A glutamine, set between two alanines in a short helical stretch, marks the site on the target, an acyl carrier protein from Streptomyces. The binder is an antibody Fv. All structures and binding changes here are computed predictions, with no measurement to confirm them.

Target sequence: MSDTYDRLAQLLTAKFDVPAQAIGPEATLHDLGLDSLAVVELFVHVDQEWHIPVDEDEAEPEQTVHQVAAYVDACAVRQGPRTV

Starting Fv: VH: EVQLQESGPSLVKPSQTLSLTCSVTGDSVTSGFWSWIRKFPGNKLEYMGYIEPSGRTVYHPSLKSRISITRDTSKNQYYLQLNSVTTEDTATYYCASVNRPVWGAGTTVTVSS VL: DIVLTQSPATLSVTPGDSVSLSCRASQSVESLLHWYQQKSHESPRLLIKYATELESGIPSRFSGSGSGTDFTLSINSVETEDFGMYFCQQVREMLSTFGGGTKLEIK

HC and LC denote the binder's heavy and light chains, each numbered sequentially rather than by an antibody scheme. Every mutant is compared with the parent sequence, the best design so far. The starting Fv has no reliably modelled position on the target.

## Mutant 1: HC Arg56Met

Think of HC Arg56Met as a neutral mutation for predicted binding. Neither arginine nor methionine at this CDR-H2 position gives a dependable complex, so there are no contacts to compare. Arginine stays.

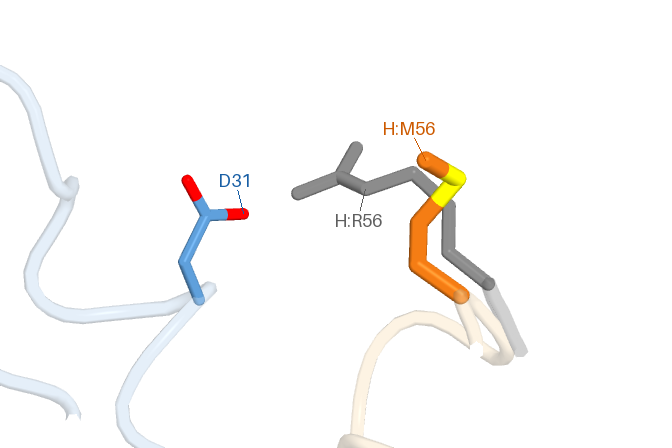
HC Arg56Met near target Asp31, with the old side chain in gray, the new one in orange and the target in blue. Dashes in these pictures mark polar contacts in a single prediction; some don't hold up in repeat predictions, and the text doesn't count them.

## Mutant 2: HC Tyr50Phe

As a result of HC Tyr50Phe, predicted affinity increases. The Fv now settles into a defined position, with this CDR-H2 ring against target Ala22. Removing the hydroxyl plausibly makes the ring a better neighbor for a nonpolar methyl group. The mutation is carried forward.

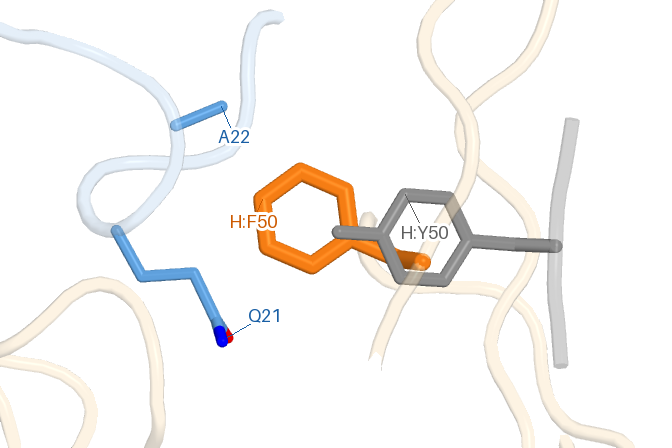
HC Tyr50Phe with target Gln21 and Ala22.

## Mutant 3: HC Phe33Ser

Summary for HC Phe33Ser: a large predicted setback. In the parent sequence, this CDR-H1 phenylalanine spans target Pro19, Ala22 and Leu32; with serine, the placement of the Fv becomes uncertain. A small polar side chain probably cannot cover that hydrophobic patch. Phenylalanine stays.

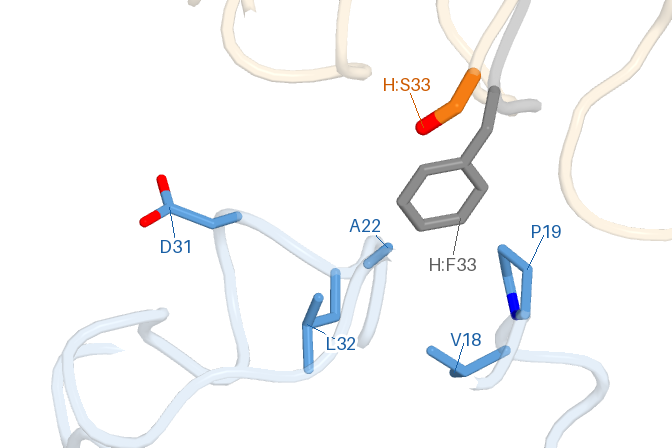
HC Phe33Ser laid onto the parent pose, with target Pro19, Ala22 and Leu32.

## Mutant 4: HC Val98Pro

Taken on its own, HC Val98Pro appears to strongly disfavor binding in the model. The CDR-H3 valine rests against target Pro19 and Gln21, whereas the mutant has no trustworthy complex. Proline restricts the backbone and removes its amide hydrogen, which may distort the loop. The mutation is dropped.

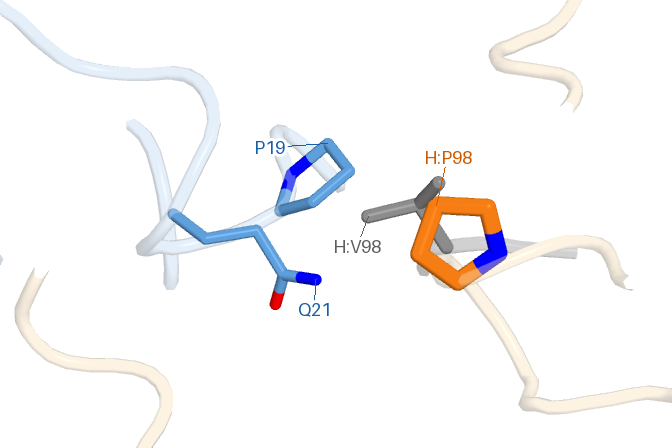
HC Val98Pro with target Pro19 and Gln21.

## Mutant 5: LC Val91Leu

According to the prediction, LC Val91Leu makes the binder worse at holding the target. Both CDR-L3 side chains touch target Gln21, but target Ala20 loses its packing with LC Leu32 and its backbone hydrogen bond with LC Tyr50. The longer leucine may nudge the light chain away. Valine stays.

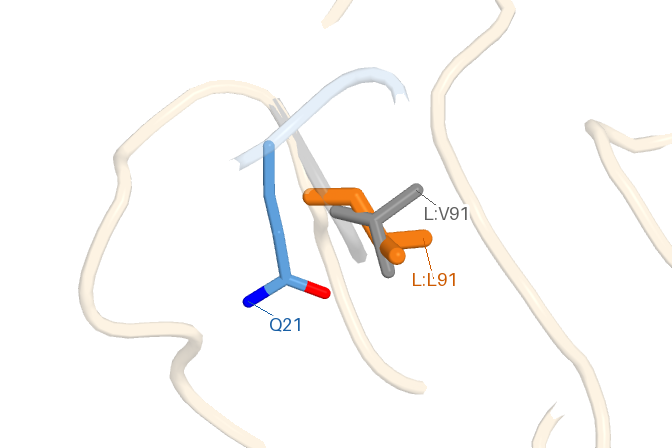
LC Val91Leu with target Gln21.

## Mutant 6: HC Ser54Thr

Think of HC Ser54Thr as a major downgrade to predicted binding. The CDR-H2 serine contacts target His30 and Asp31 and hydrogen-bonds to the latter. Threonine keeps a hydroxyl, yet no clear binding mode survives, perhaps because branching next to the backbone fits this loop poorly. The parent sequence stands.

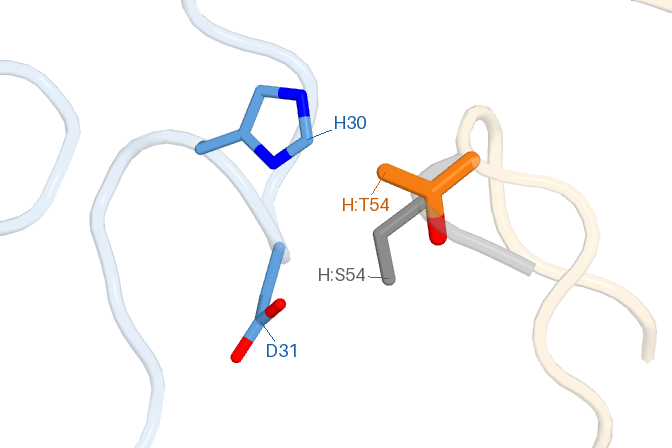
HC Ser54Thr with target His30 and Asp31.

## Mutant 7: HC Ser54Tyr

As a result of HC Ser54Tyr, computed affinity rises. Tyrosine gives up serine's contacts with target Asp31, hydrogen bond included, and lies against target His30 and Gly33. Meanwhile, HC Arg56 comes into contact with target Asp31. Glycine leaves the backbone accessible to a flat ring, and the new packing seems to outweigh the lost bond. This mutant becomes the parent sequence.

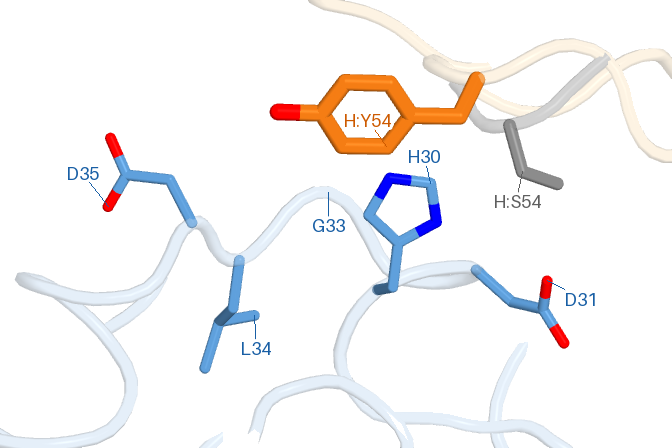
HC Ser54Tyr with target His30, Asp31 and Gly33.

## Mutant 8: HC Phe33Glu

Summary for HC Phe33Glu: a severe setback in the prediction. The ring over target Pro19, Ala22 and Leu32 is gone, and the complex is no longer well defined. Glutamate is longer than serine, but burying its charge on this patch would likely be costly. Phenylalanine is retained.

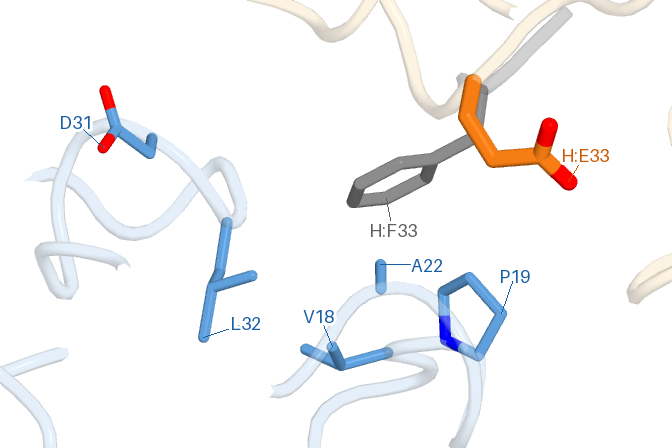
HC Phe33Glu laid onto the parent pose, with target Pro19, Ala22 and Leu32.

## Mutant 9: HC Glu52Asp

Taken on its own, HC Glu52Asp appears to weaken predicted binding sharply. The CDR-H2 glutamate touches target Asp31 despite their like charges; aspartate leaves the Fv without a reliable placement. Shortening the side chain may sacrifice packing while keeping the repulsion. The mutation is dropped.

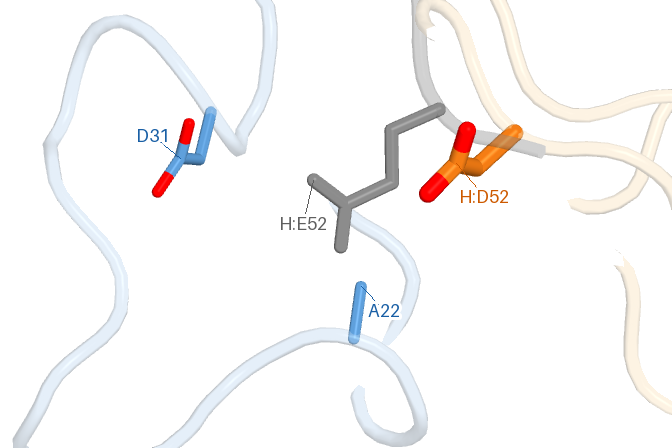
HC Glu52Asp with target Ala22 and Asp31.

## Mutant 10: HC Tyr54Trp

According to the prediction, HC Tyr54Trp makes the binder far worse at holding the target. Tyrosine fits against target His30 and Gly33, while tryptophan yields no convincing complex. Its double ring may be too bulky here. Tyrosine stays.

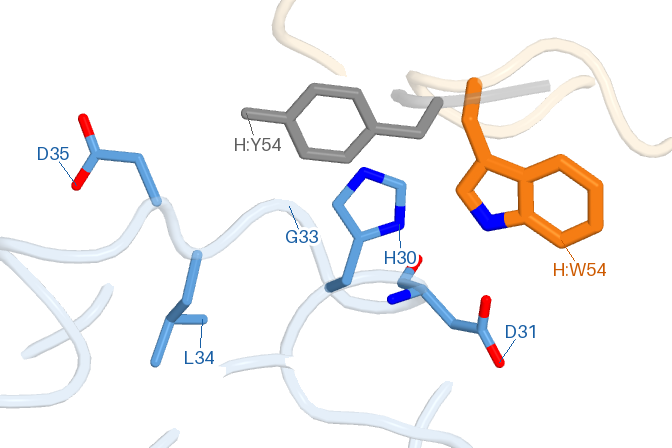
HC Tyr54Trp with target His30, Asp31 and Gly33.

## Mutant 11: LC Met94Gln

Think of LC Met94Gln as an upgrade to modelled binding. The CDR-L3 methionine offers only a hydrogen bond from its backbone to target Gln21. Glutamine keeps that, adds one to the backbone of target Ala22, and lies along target Ala22, Ile23 and Gly24. Its amide seems better suited than a thioether to exposed backbone. The mutation joins the parent sequence.

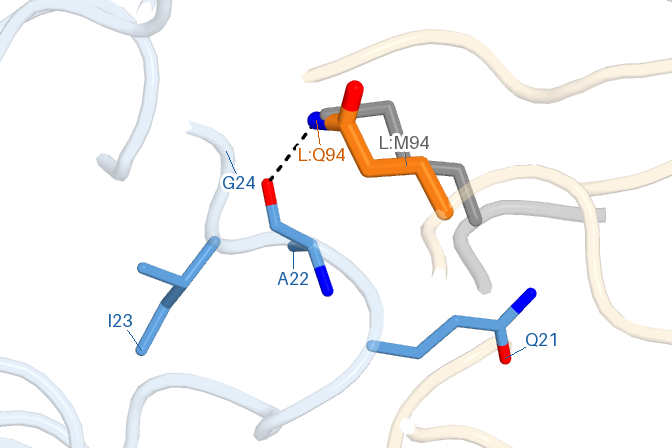
LC Met94Gln with target Gln21, Ala22, Ile23 and Gly24.

## Mutant 12: HC Arg100Tyr

With HC Arg100Tyr, predicted affinity roughly holds. Neither CDR-H3 side chain makes lasting contact with the target, which may explain the tolerance. HC Phe50 loses its contact with target Ala22, at no evident net cost. The parent sequence keeps arginine.

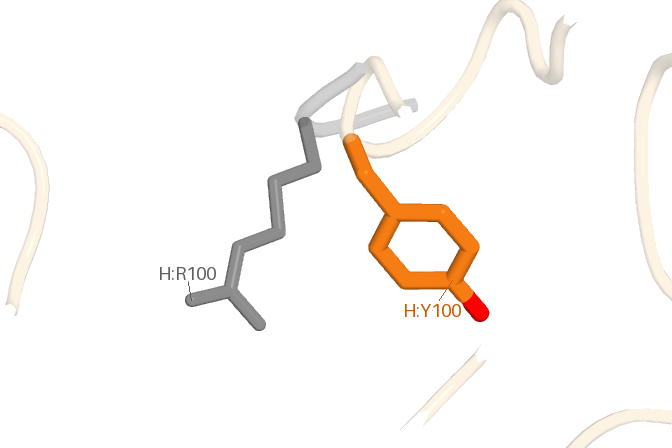
HC Arg100Tyr, with no target residue near enough to draw.

## Mutant 13: LC Leu32Phe

Summary for LC Leu32Phe: a predicted setback. Both CDR-L1 side chains sit against target Ala20, and HC Asn99 even gains a hydrogen bond to target Asp17. The contacts do not explain the decline. Leucine stays.

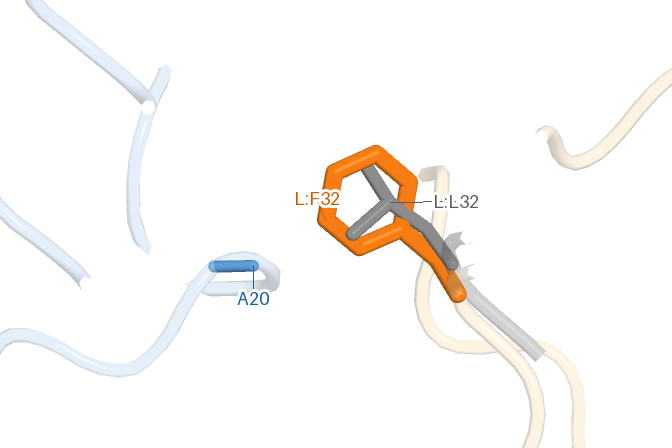
LC Leu32Phe with target Ala20.

## Mutant 14: HC Glu52Phe

Taken on its own, HC Glu52Phe appears to favor binding in the model. Phenylalanine keeps the contact with target Asp31 without the like charge, and also reaches target Ala27 and Leu32. Relief of repulsion and added hydrophobic packing may both contribute, and this mutant cannot separate them. It becomes the parent sequence.

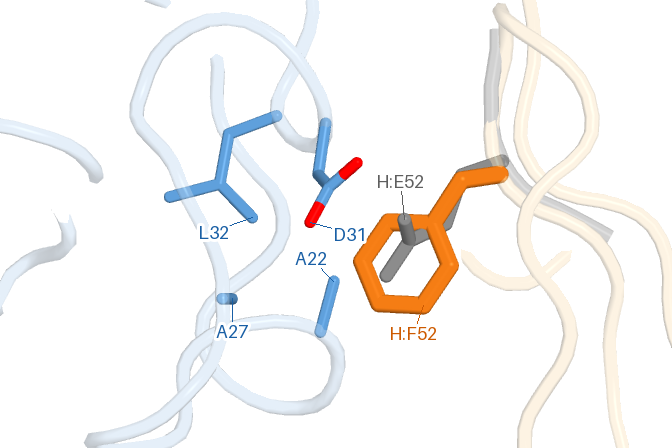
HC Glu52Phe with target Ala27, Asp31 and Leu32.

## Mutant 15: HC Tyr54Asp

According to the prediction, HC Tyr54Asp loosens the binder's hold on the target. Aspartate still touches target His30, but trades target Gly33 for Asp31 and hydrogen-bonds to that residue's backbone. Bringing two carboxylates together and losing the ring probably cost more than the bond returns. Tyrosine is retained.

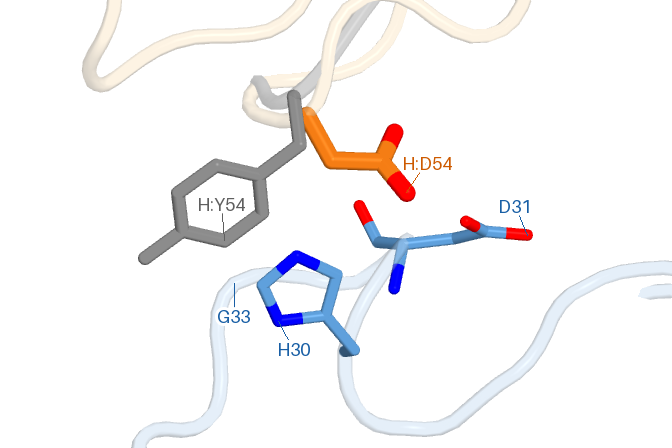
HC Tyr54Asp with target His30, Asp31 and Gly33.

## Mutant 16: LC Ser96Gln

Think of LC Ser96Gln as a downgrade to expected binding. The CDR-L3 serine only grazes target Gln21, while glutamine presses against it and forms a hydrogen bond. However, framework residue HC Tyr47 loses both its hydrogen bond and its packing with that residue, and HC Phe52 shifts from target Ala27 to Ala22. The new amide seems to displace an existing partner. Serine stays.

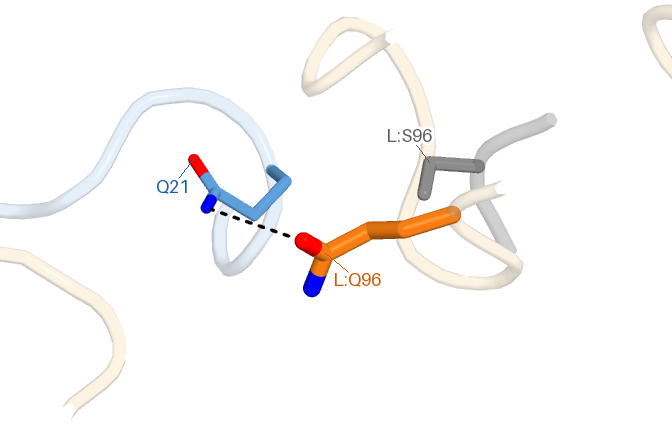
LC Ser96Gln with target Gln21.

## Mutant 17: HC Phe33Ser

As a result of HC Phe33Ser, now made in the current parent sequence, predicted affinity falls steeply. Serine sustains none of the ring's contacts with target Pro19, Ala22 and Leu32. HC Phe50 also loses target Ala22, and HC Phe52 loses target Ala27, suggesting that HC Phe33 helps seat the neighboring rings. The mutation is dropped.

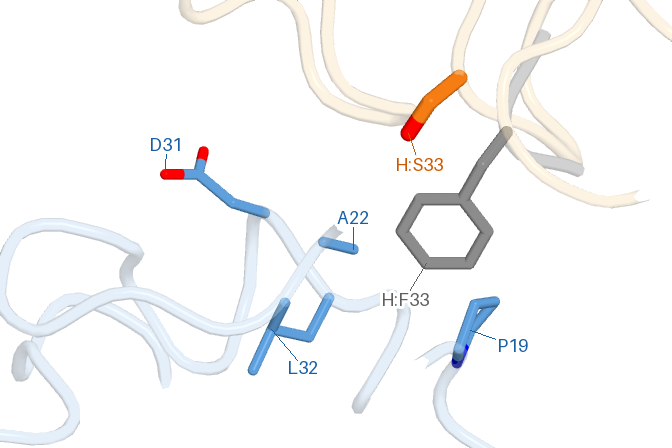
HC Phe33Ser with target Pro19, Ala22, Asp31 and Leu32.

## Final design and target preferences

The best design is mutant 14, carrying HC Tyr50Phe, HC Glu52Phe, HC Ser54Tyr and LC Met94Gln. It is predicted to bind far better than the start, through a confidently modelled interface.

Final Fv: VH: EVQLQESGPSLVKPSQTLSLTCSVTGDSVTSGFWSWIRKFPGNKLEYMGFIFPYGRTVYHPSLKSRISITRDTSKNQYYLQLNSVTTEDTATYYCASVNRPVWGAGTTVTVSS VL: DIVLTQSPATLSVTPGDSVSLSCRASQSVESLLHWYQQKSHESPRLLIKYATELESGIPSRFSGSGSGTDFTLSINSVETEDFGMYFCQQVREQLSTFGGGTKLEIK

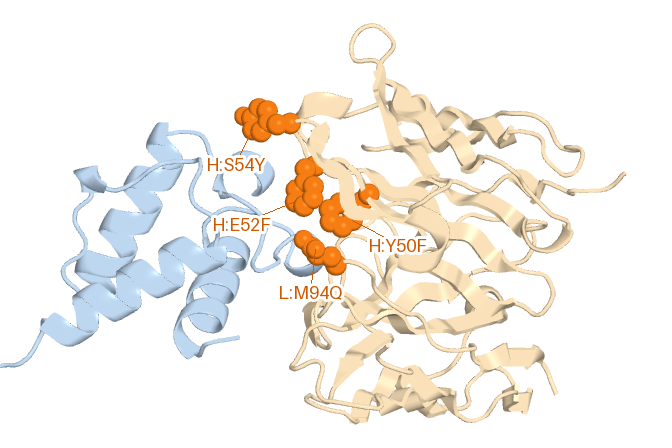
The whole final complex, with the target in pale blue, the binder in pale orange and side chains that differ from the start as orange spheres.

The predictions favor aromatic cover for the target's hydrophobic patch: HC Phe33 over target Pro19, Ala22 and Leu32, HC Phe50 on target Ala22, and HC Phe52 across target Ala27, Asp31 and Leu32. Beside target His30 and Gly33, HC Tyr54 fares best of the residues tried. HC Arg56 ends up in a salt bridge with target Asp31, although its value in this complex is untested.

Around target Gln21, they favor hydrogen bonds from HC Tyr47 and the backbone of LC Gln94, with compact neighbors in HC Val98, LC Val91 and LC Ser96. LC Gln94 and LC Tyr50 also give polar partners to the target's backbone at Ala22 and Ala20, respectively.

The predictions argue against small polar or acidic residues at HC 33, acids at HC 52 or 54 near target Asp31, threonine or tryptophan at HC 54, and proline at HC 98. They also disfavor the larger side chains tried at LC 32, 91 and 96, even when a new hydrogen bond comes with them.